# Designing a minibinder for a bacterial PqqD family protein

Target, a PqqD family protein: MARHEDRALPTRVAAAVFKRLPEGGVLFSTETEVYFGVGEVGARIWELLPPAAHTVDEMVAILSAKYHDVTADQIRADVERFLGELLDNGLVAYDPAHPSGGPAIS

Starting binder: QDIFDKILEYFFRIYGFRNANRRGGGSEFADKFMRIVFKIIAREGMTLKEKIKELKEQMKEMLKEVPDKKEKEFLKELIKEAEKELEKLQ

All structures and binding outcomes here are computed predictions, not measurements.

## The two helices and their connecting loop

Problem: Trial 1 makes E9L/F38M, in binder helices 1 and 2. How does it compare with the start?

Solution: It is expected to be a stronger binder, and both mutations are kept. M38 still packs against target V26 and F28 but leaves Y35, while binder A42 reaches target V17. L9 only grazes target L21 and P22, where E9 rested on P22. Flexible methionine may fit these hydrophobic strand residues better, though neither mutation is tested alone.

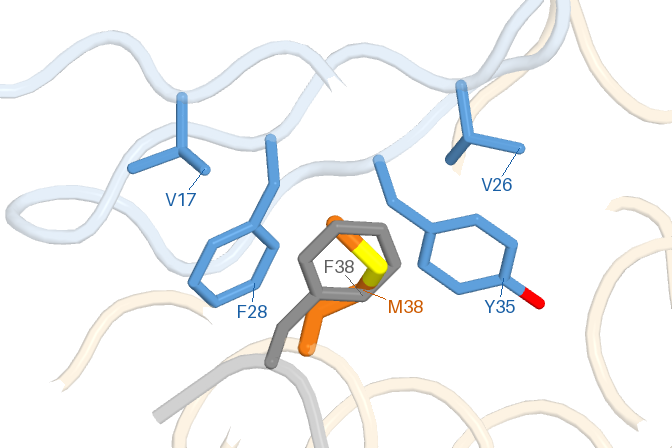
F38M near target V17, V26, F28 and Y35, with the old side chain gray, the new one orange and target residues blue. Only one of the repeated predictions is pictured each time, with dashes for its possible hydrogen bonds; the text follows the consensus of the predictions, so the two can differ.

Problem: What does F17N/N21W, in the binder's loop, do in trial 2?

Solution: It scores level with the best design so far and is not kept. Position 17 trades target G37 for V38 and G39, and W21 settles against target F36, which asparagine only brushed. One aromatic contact may simply offset the loss of another.

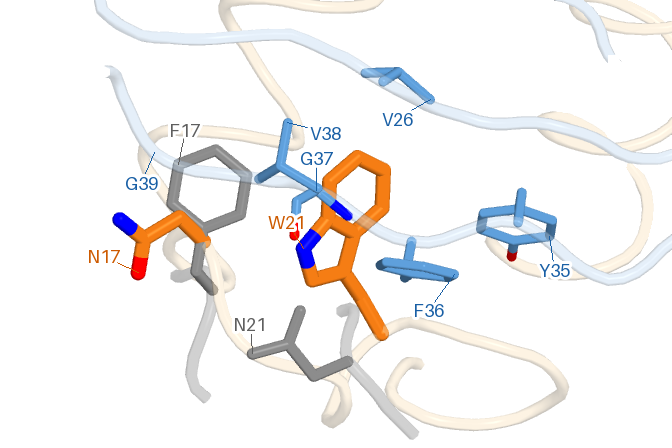
N21W and F17N beside target Y35 through G39, with the old binder laid onto the new pose.

Problem: Trial 3 pairs F17Q in the loop with A42V in helix 2. What happens?

Solution: A weaker binder is expected. Q17 lies against target G39 instead of G37, and V42 adds target F28 and T30 to its V17 contact. The extra packing does not secure a better result, and either mutation could be responsible.

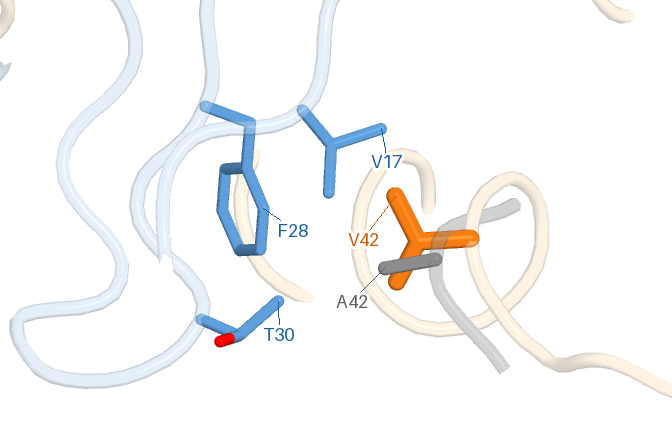
A42V beside target V17, F28 and T30.

## The helical faces opposite the target's strands

Problem: How does L8Q/A30L, one mutation in each helix, fare in trial 4?

Solution: It scores far below the best design so far. The complex cannot be placed reliably, so the new contacts are unknown. Binder L8 had packed against target K19 and L21, whereas A30 hardly reached target Y35. A polar amide may be a poor substitute for that leucine.

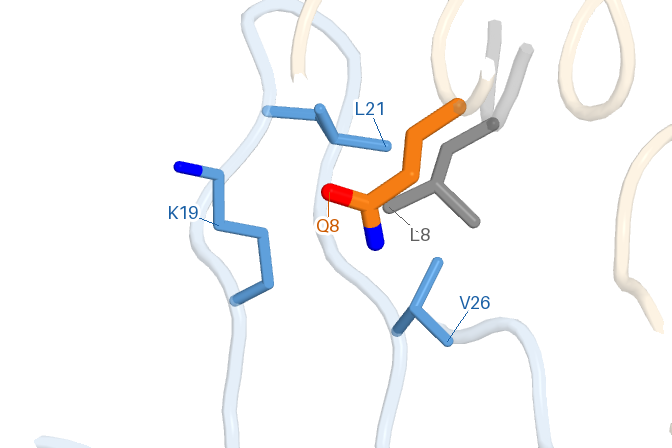
L8Q with target K19, L21 and V26.

Problem: Trial 5 changes helix 2 with R35K/A42I. Does the ranking move?

Solution: It stays about the same, and neither mutation is kept. Binder K35 forms a salt bridge with target E33, and I42 keeps the contact with target V17. Helix 1 gains packing, but binder D31 loses its hydrogen bond to target Y35, so gains and losses may cancel. Position 42 can evidently hold a larger residue in this setting.

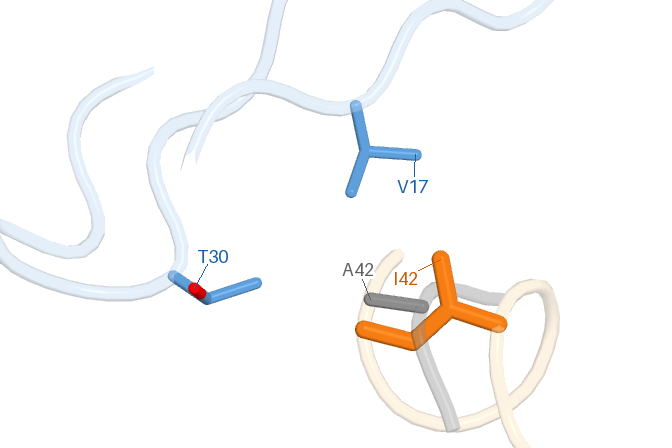
A42I beside target V17 and T30.

Problem: What follows from L8E/N21D, which adds two acidic residues, in trial 6?

Solution: The design is expected to be a much weaker binder, and it has no dependable pose. Binder N21 had only skimmed target F36 and G37, so the loss of L8 is the likelier cause. Even near target K19, a carboxylate may not replace nonpolar packing.

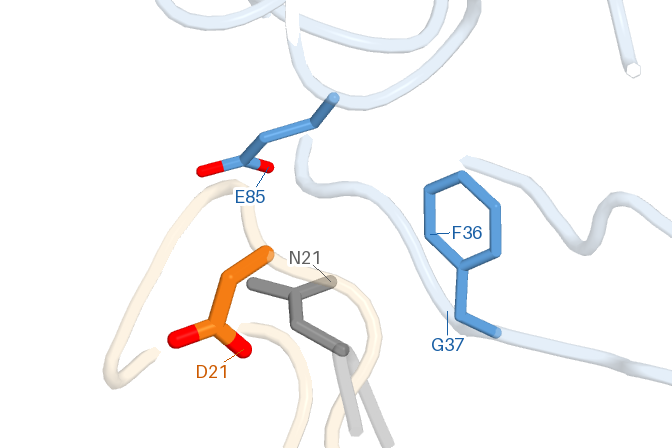
N21D with target F36, G37 and E85.

## Around target E33 and Y35

Problem: Trial 7 introduces R23Y in the loop and D31W in helix 2. What is the result?

Solution: The variant scores below the best design so far. Binder R23 lay against target V34, but Y23 finds no lasting partner. W31 merely brushes target Y35, to which aspartate made a hydrogen bond. Either loss could matter.

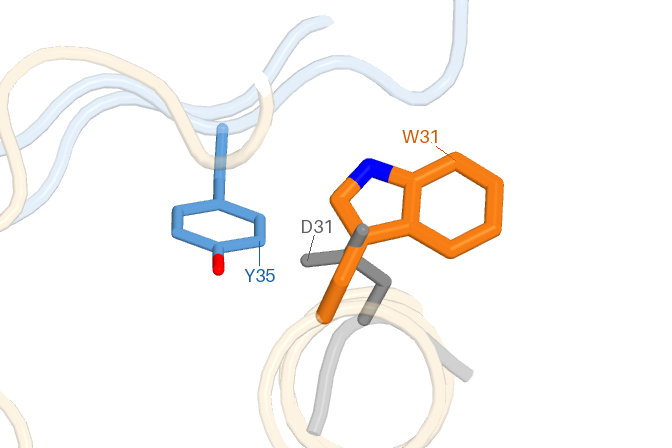
D31W beside target Y35.

Problem: In trial 8, R23Y comes with K39L in helix 2. How does this pair do?

Solution: It is expected to be a weaker binder. Y23 again loses target V34. L39 retains target F28 but gives up the salt bridge to E33, and although binder R35 takes over that bridge, the design does not recover. Lysine seems suited to position 39, offering a carbon chain to the ring and a charge to the acid, but R23Y could also explain the drop.

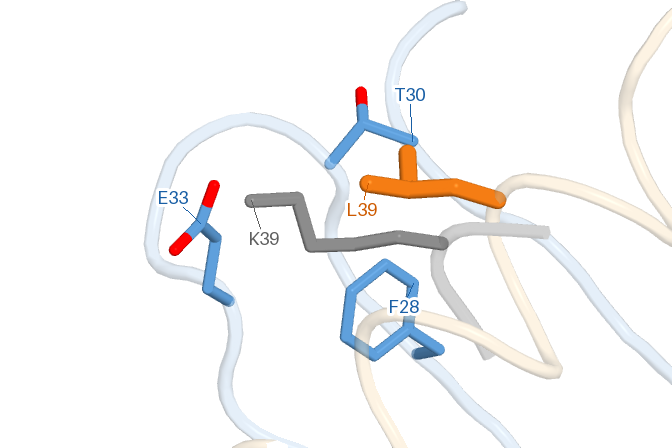
K39L with target F28, T30 and E33.

Problem: Where does trial 9, with the aromatic pair L8Y/D31F, rank?

Solution: It scores far below the best design so far, with no trustworthy pose. The mutations remove both the leucine against target K19 and L21 and the aspartate bonded to target Y35. Tyrosine may be too bulky at position 8, though its effect is not isolated.

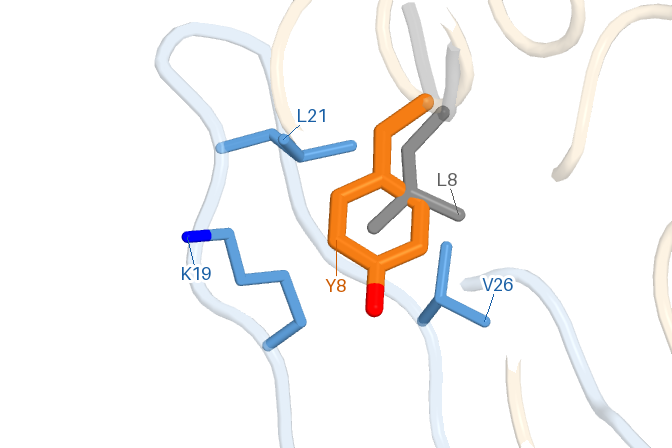
L8Y with target K19, L21 and V26.

Problem: What effect does K6I/V37A, one mutation per helix, have in trial 10?

Solution: The score is essentially unchanged, and the pair is set aside. Neither position holds a steady contact before or after, which probably explains the tolerance. Binder M34 picks up target V26 without a clear benefit.

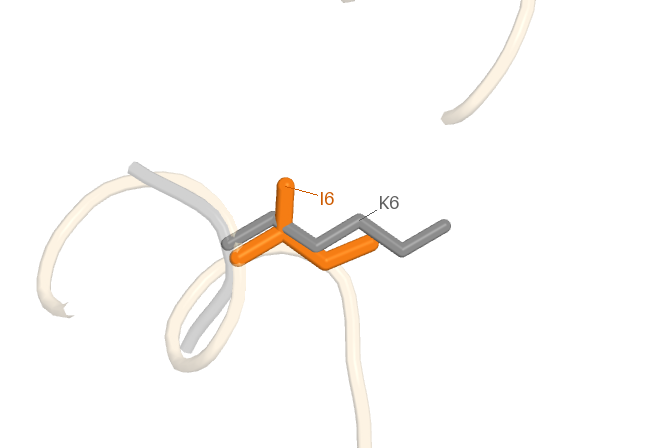
K6I, with no target residue close enough to be drawn.

Problem: Trial 11 tries N21Y in the loop and D31V in helix 2. What comes of it?

Solution: A weaker binder is expected. The pose shifts, Y21 has no stable contact, and V31 rests on target E33 instead of bonding to Y35. Helix 1 gains packing, but binder K39 loses target F28 and E33, salt bridge included. D31 may help position helix 2.

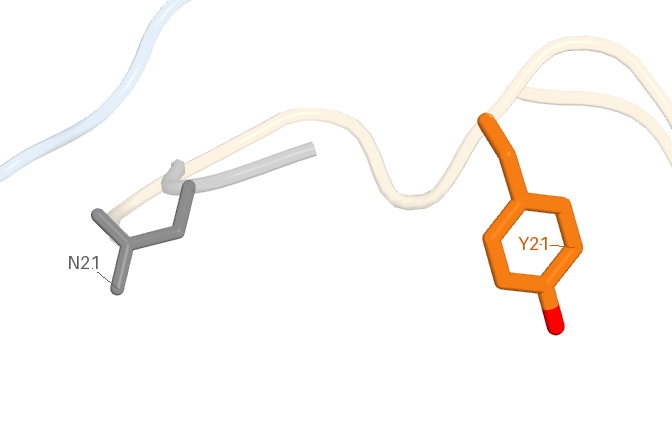
N21Y, with the old binder laid onto the new pose and no target residue close enough to be drawn.

## Helix 1, the loop and target L21 through G39

Problem: How does L8F/L9S, at neighboring helix 1 positions, perform in trial 12?

Solution: It scores far below the best design so far. F8 keeps target K19 and L21 and adds V26, which binder F17 now also touches. S9 grazes target L21 and P22 as leucine did. These contacts do not explain the drop, although an ill-fitting ring or serine's lower helix propensity might.

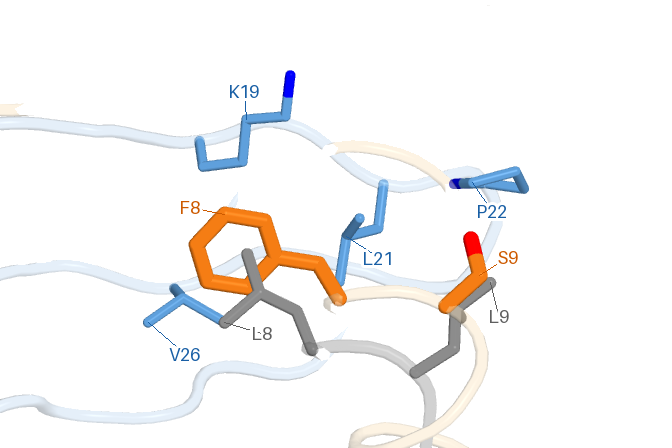
L8F and L9S beside target K19, L21, P22 and V26.

Problem: Trial 13 makes F12Y in helix 1 and M34I in helix 2. What is the outcome?

Solution: The design is expected to be a stronger binder, and both mutations carry forward. Y12 keeps target L21 and E23, adds V38, and hydrogen bonds to the backbone of E23 and V38. Its hydroxyl plausibly anchors a ring that already fitted. I34 stays on target Y35, binder D31 now packs there too, and binder M38 and I41 reach target K19. The credit cannot be divided between the mutations.

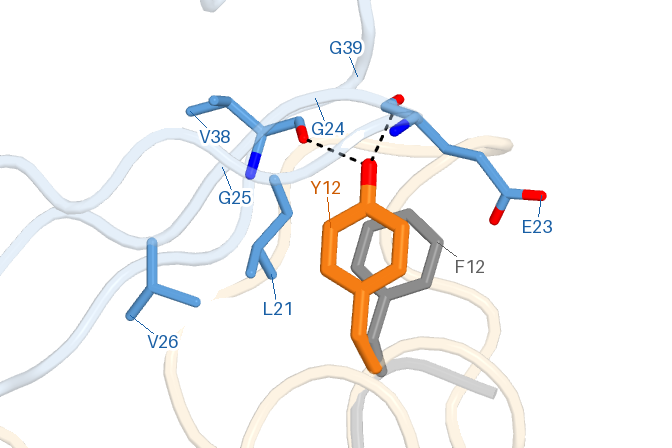
F12Y among target L21, E23, G24, G25, V26, V38 and G39.

Problem: Does the loop pair F17Y/G24R alter the ranking in trial 14?

Solution: It scores on a par with the best design so far and is not adopted. Y17 keeps target G37 but exchanges Y35 for V38 and G39. Position 24 has no steady contact either way. A new backbone hydrogen bond between binder R18 and target G37 brings no evident gain.

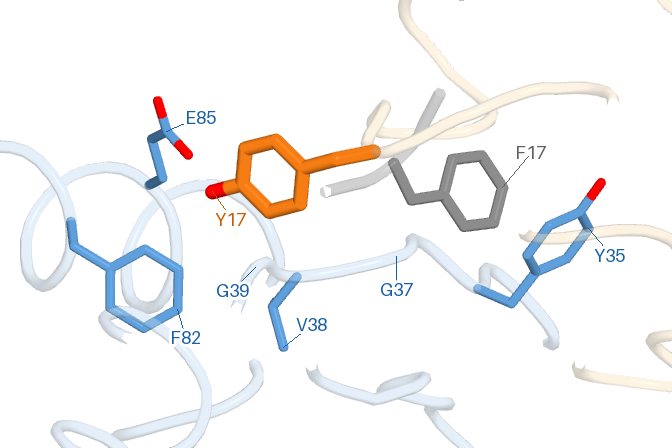
F17Y with target Y35, G37, V38, G39, F82 and E85.

Problem: What about F17M/A20G, also in the loop, in trial 15?

Solution: This pair scores above the best design so far and is kept. M17 holds target Y35 and G37 and adds V26, while G20 sits lightly by target F36 and G37. Binder R22 gains packing on F36, though binder Y12 stops packing on target V38. A pliable methionine and a flexible glycine may together help the loop settle along the strand.

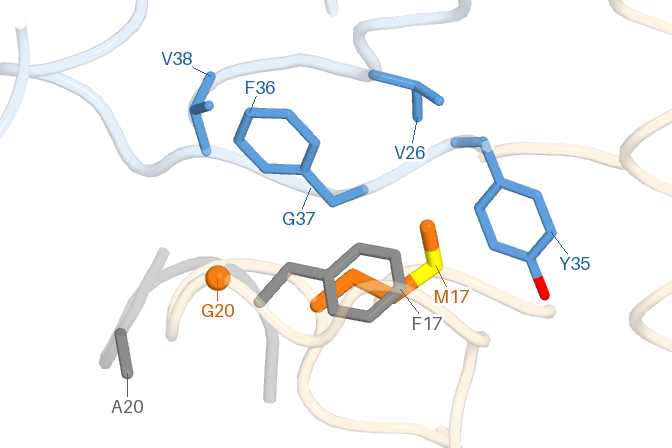
F17M and A20G beside target V26, Y35, F36, G37 and V38.

## The surfaces around target F28 and Y35

Problem: Trial 16 puts I34K/K39Y into helix 2. How does it fare?

Solution: It is expected to be a much weaker binder. K34 still lies on target Y35, but brings charge to a hydrophobic contact. Y39 keeps target F28 and adds T30, yet its salt bridge to E33 becomes a hydrogen bond. Binder D31 and R18 also lose hydrogen bonds to target Y35 and G39, respectively, suggesting a wider disturbance.

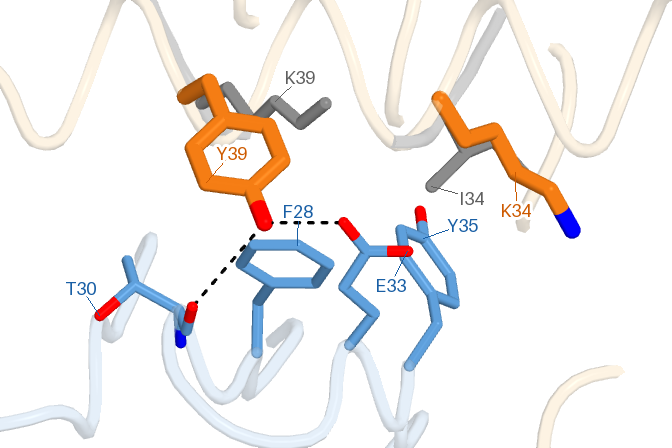
K39Y and I34K with target F28, T30, E33 and Y35.

Problem: How do L8F/A42V, each seen earlier with another partner, combine in trial 17?

Solution: The design scores far below the best design so far. F8 again adds target V26, and V42 adds target F28 and T30. However, binder R13 loses target E23, binder M17 loses G37, and binder R18 loses its backbone bond to G39. Added bulk may unseat the loop. Every replacement of L8 has accompanied a large drop, making L8F the main suspect.

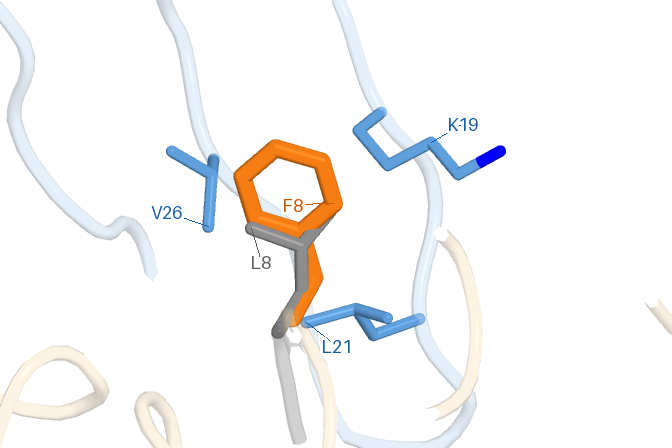
L8F beside target K19, L21 and V26.

Problem: Trial 18 combines R23V in the loop with I34M, restoring a starting residue. What happens?

Solution: The variant is expected to be a weaker binder. V23 loses the backbone hydrogen bond that R23 made with target Y35, while M34 still packs on that ring. Binder R13, R18 and M38 also lose contacts with target E23, G39 and K19, respectively. Arginine may support the loop's shape, though the reversal at position 34 could contribute.

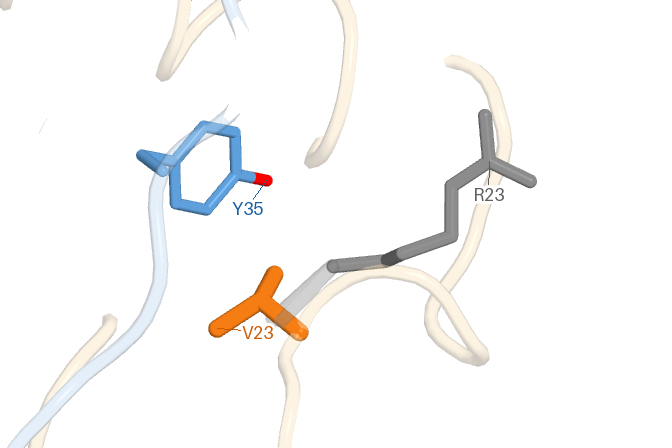
R23V beside target Y35.

Problem: Where does R22K/A30K, in the loop and helix 2, land in trial 19?

Solution: It scores about even with the best design so far and is not kept. K22 stays against target F36 but loses the hydrogen bond to N89, while K30 gains one to target Y35. The exchange may balance out.

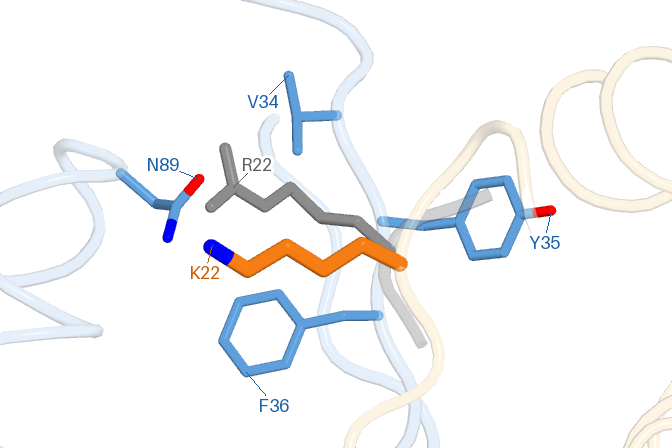
R22K with target V34, Y35, F36 and N89.

## The whole interface

The best design comes from trial 15. It carries E9L/F12Y/F17M/A20G/M34I/F38M and is expected to be a much stronger binder than the start, with a confidently modelled interface.

Final binder: QDIFDKILLYFYRIYGMRNGNRRGGGSEFADKFIRIVMKIIAREGMTLKEKIKELKEQMKEMLKEVPDKKEKEFLKELIKEAEKELEKLQ

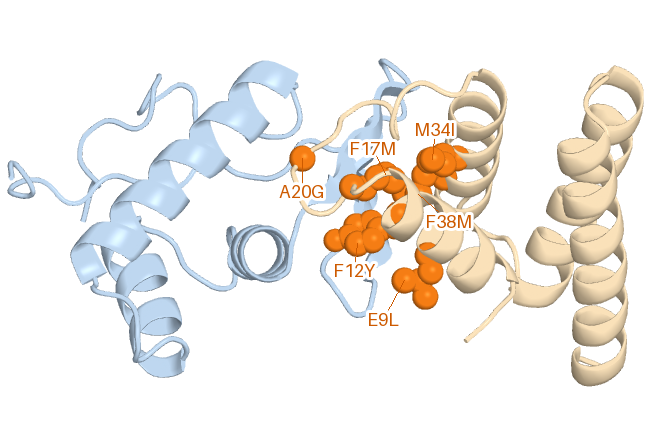
The final complex, with the target pale blue, the binder pale orange and side chains that differ from the start as orange spheres.

Mutations always came in pairs, so preferences at single positions are inferences. In binder helix 1, the predictions favor leucine at position 8 against target K19 and L21, and tyrosine at 12 for both packing and hydrogen bonds to the target backbone. Binder L9 covers target L21 and P22, while binder D5 and R13 form salt bridges with target K19 and E23.

In the binder's loop, they favor methionine at 17 against target V26, Y35 and G37, together with glycine at 20 and arginine at 23. Backbone hydrogen bonds tie this loop to target Y35, G37 and G39.

In helix 2, they favor aspartate at 31 and hydrophobic isoleucine at 34 on target Y35, flexible methionine at 38 over target V26 and F28, and lysine at 39 beside target F28 and E33.

The predictions argue against polar or aromatic replacements for binder L8, hydrophobic replacements for D31, and removing the charge of K39. They also give no reason to add bulk merely to touch more of the target.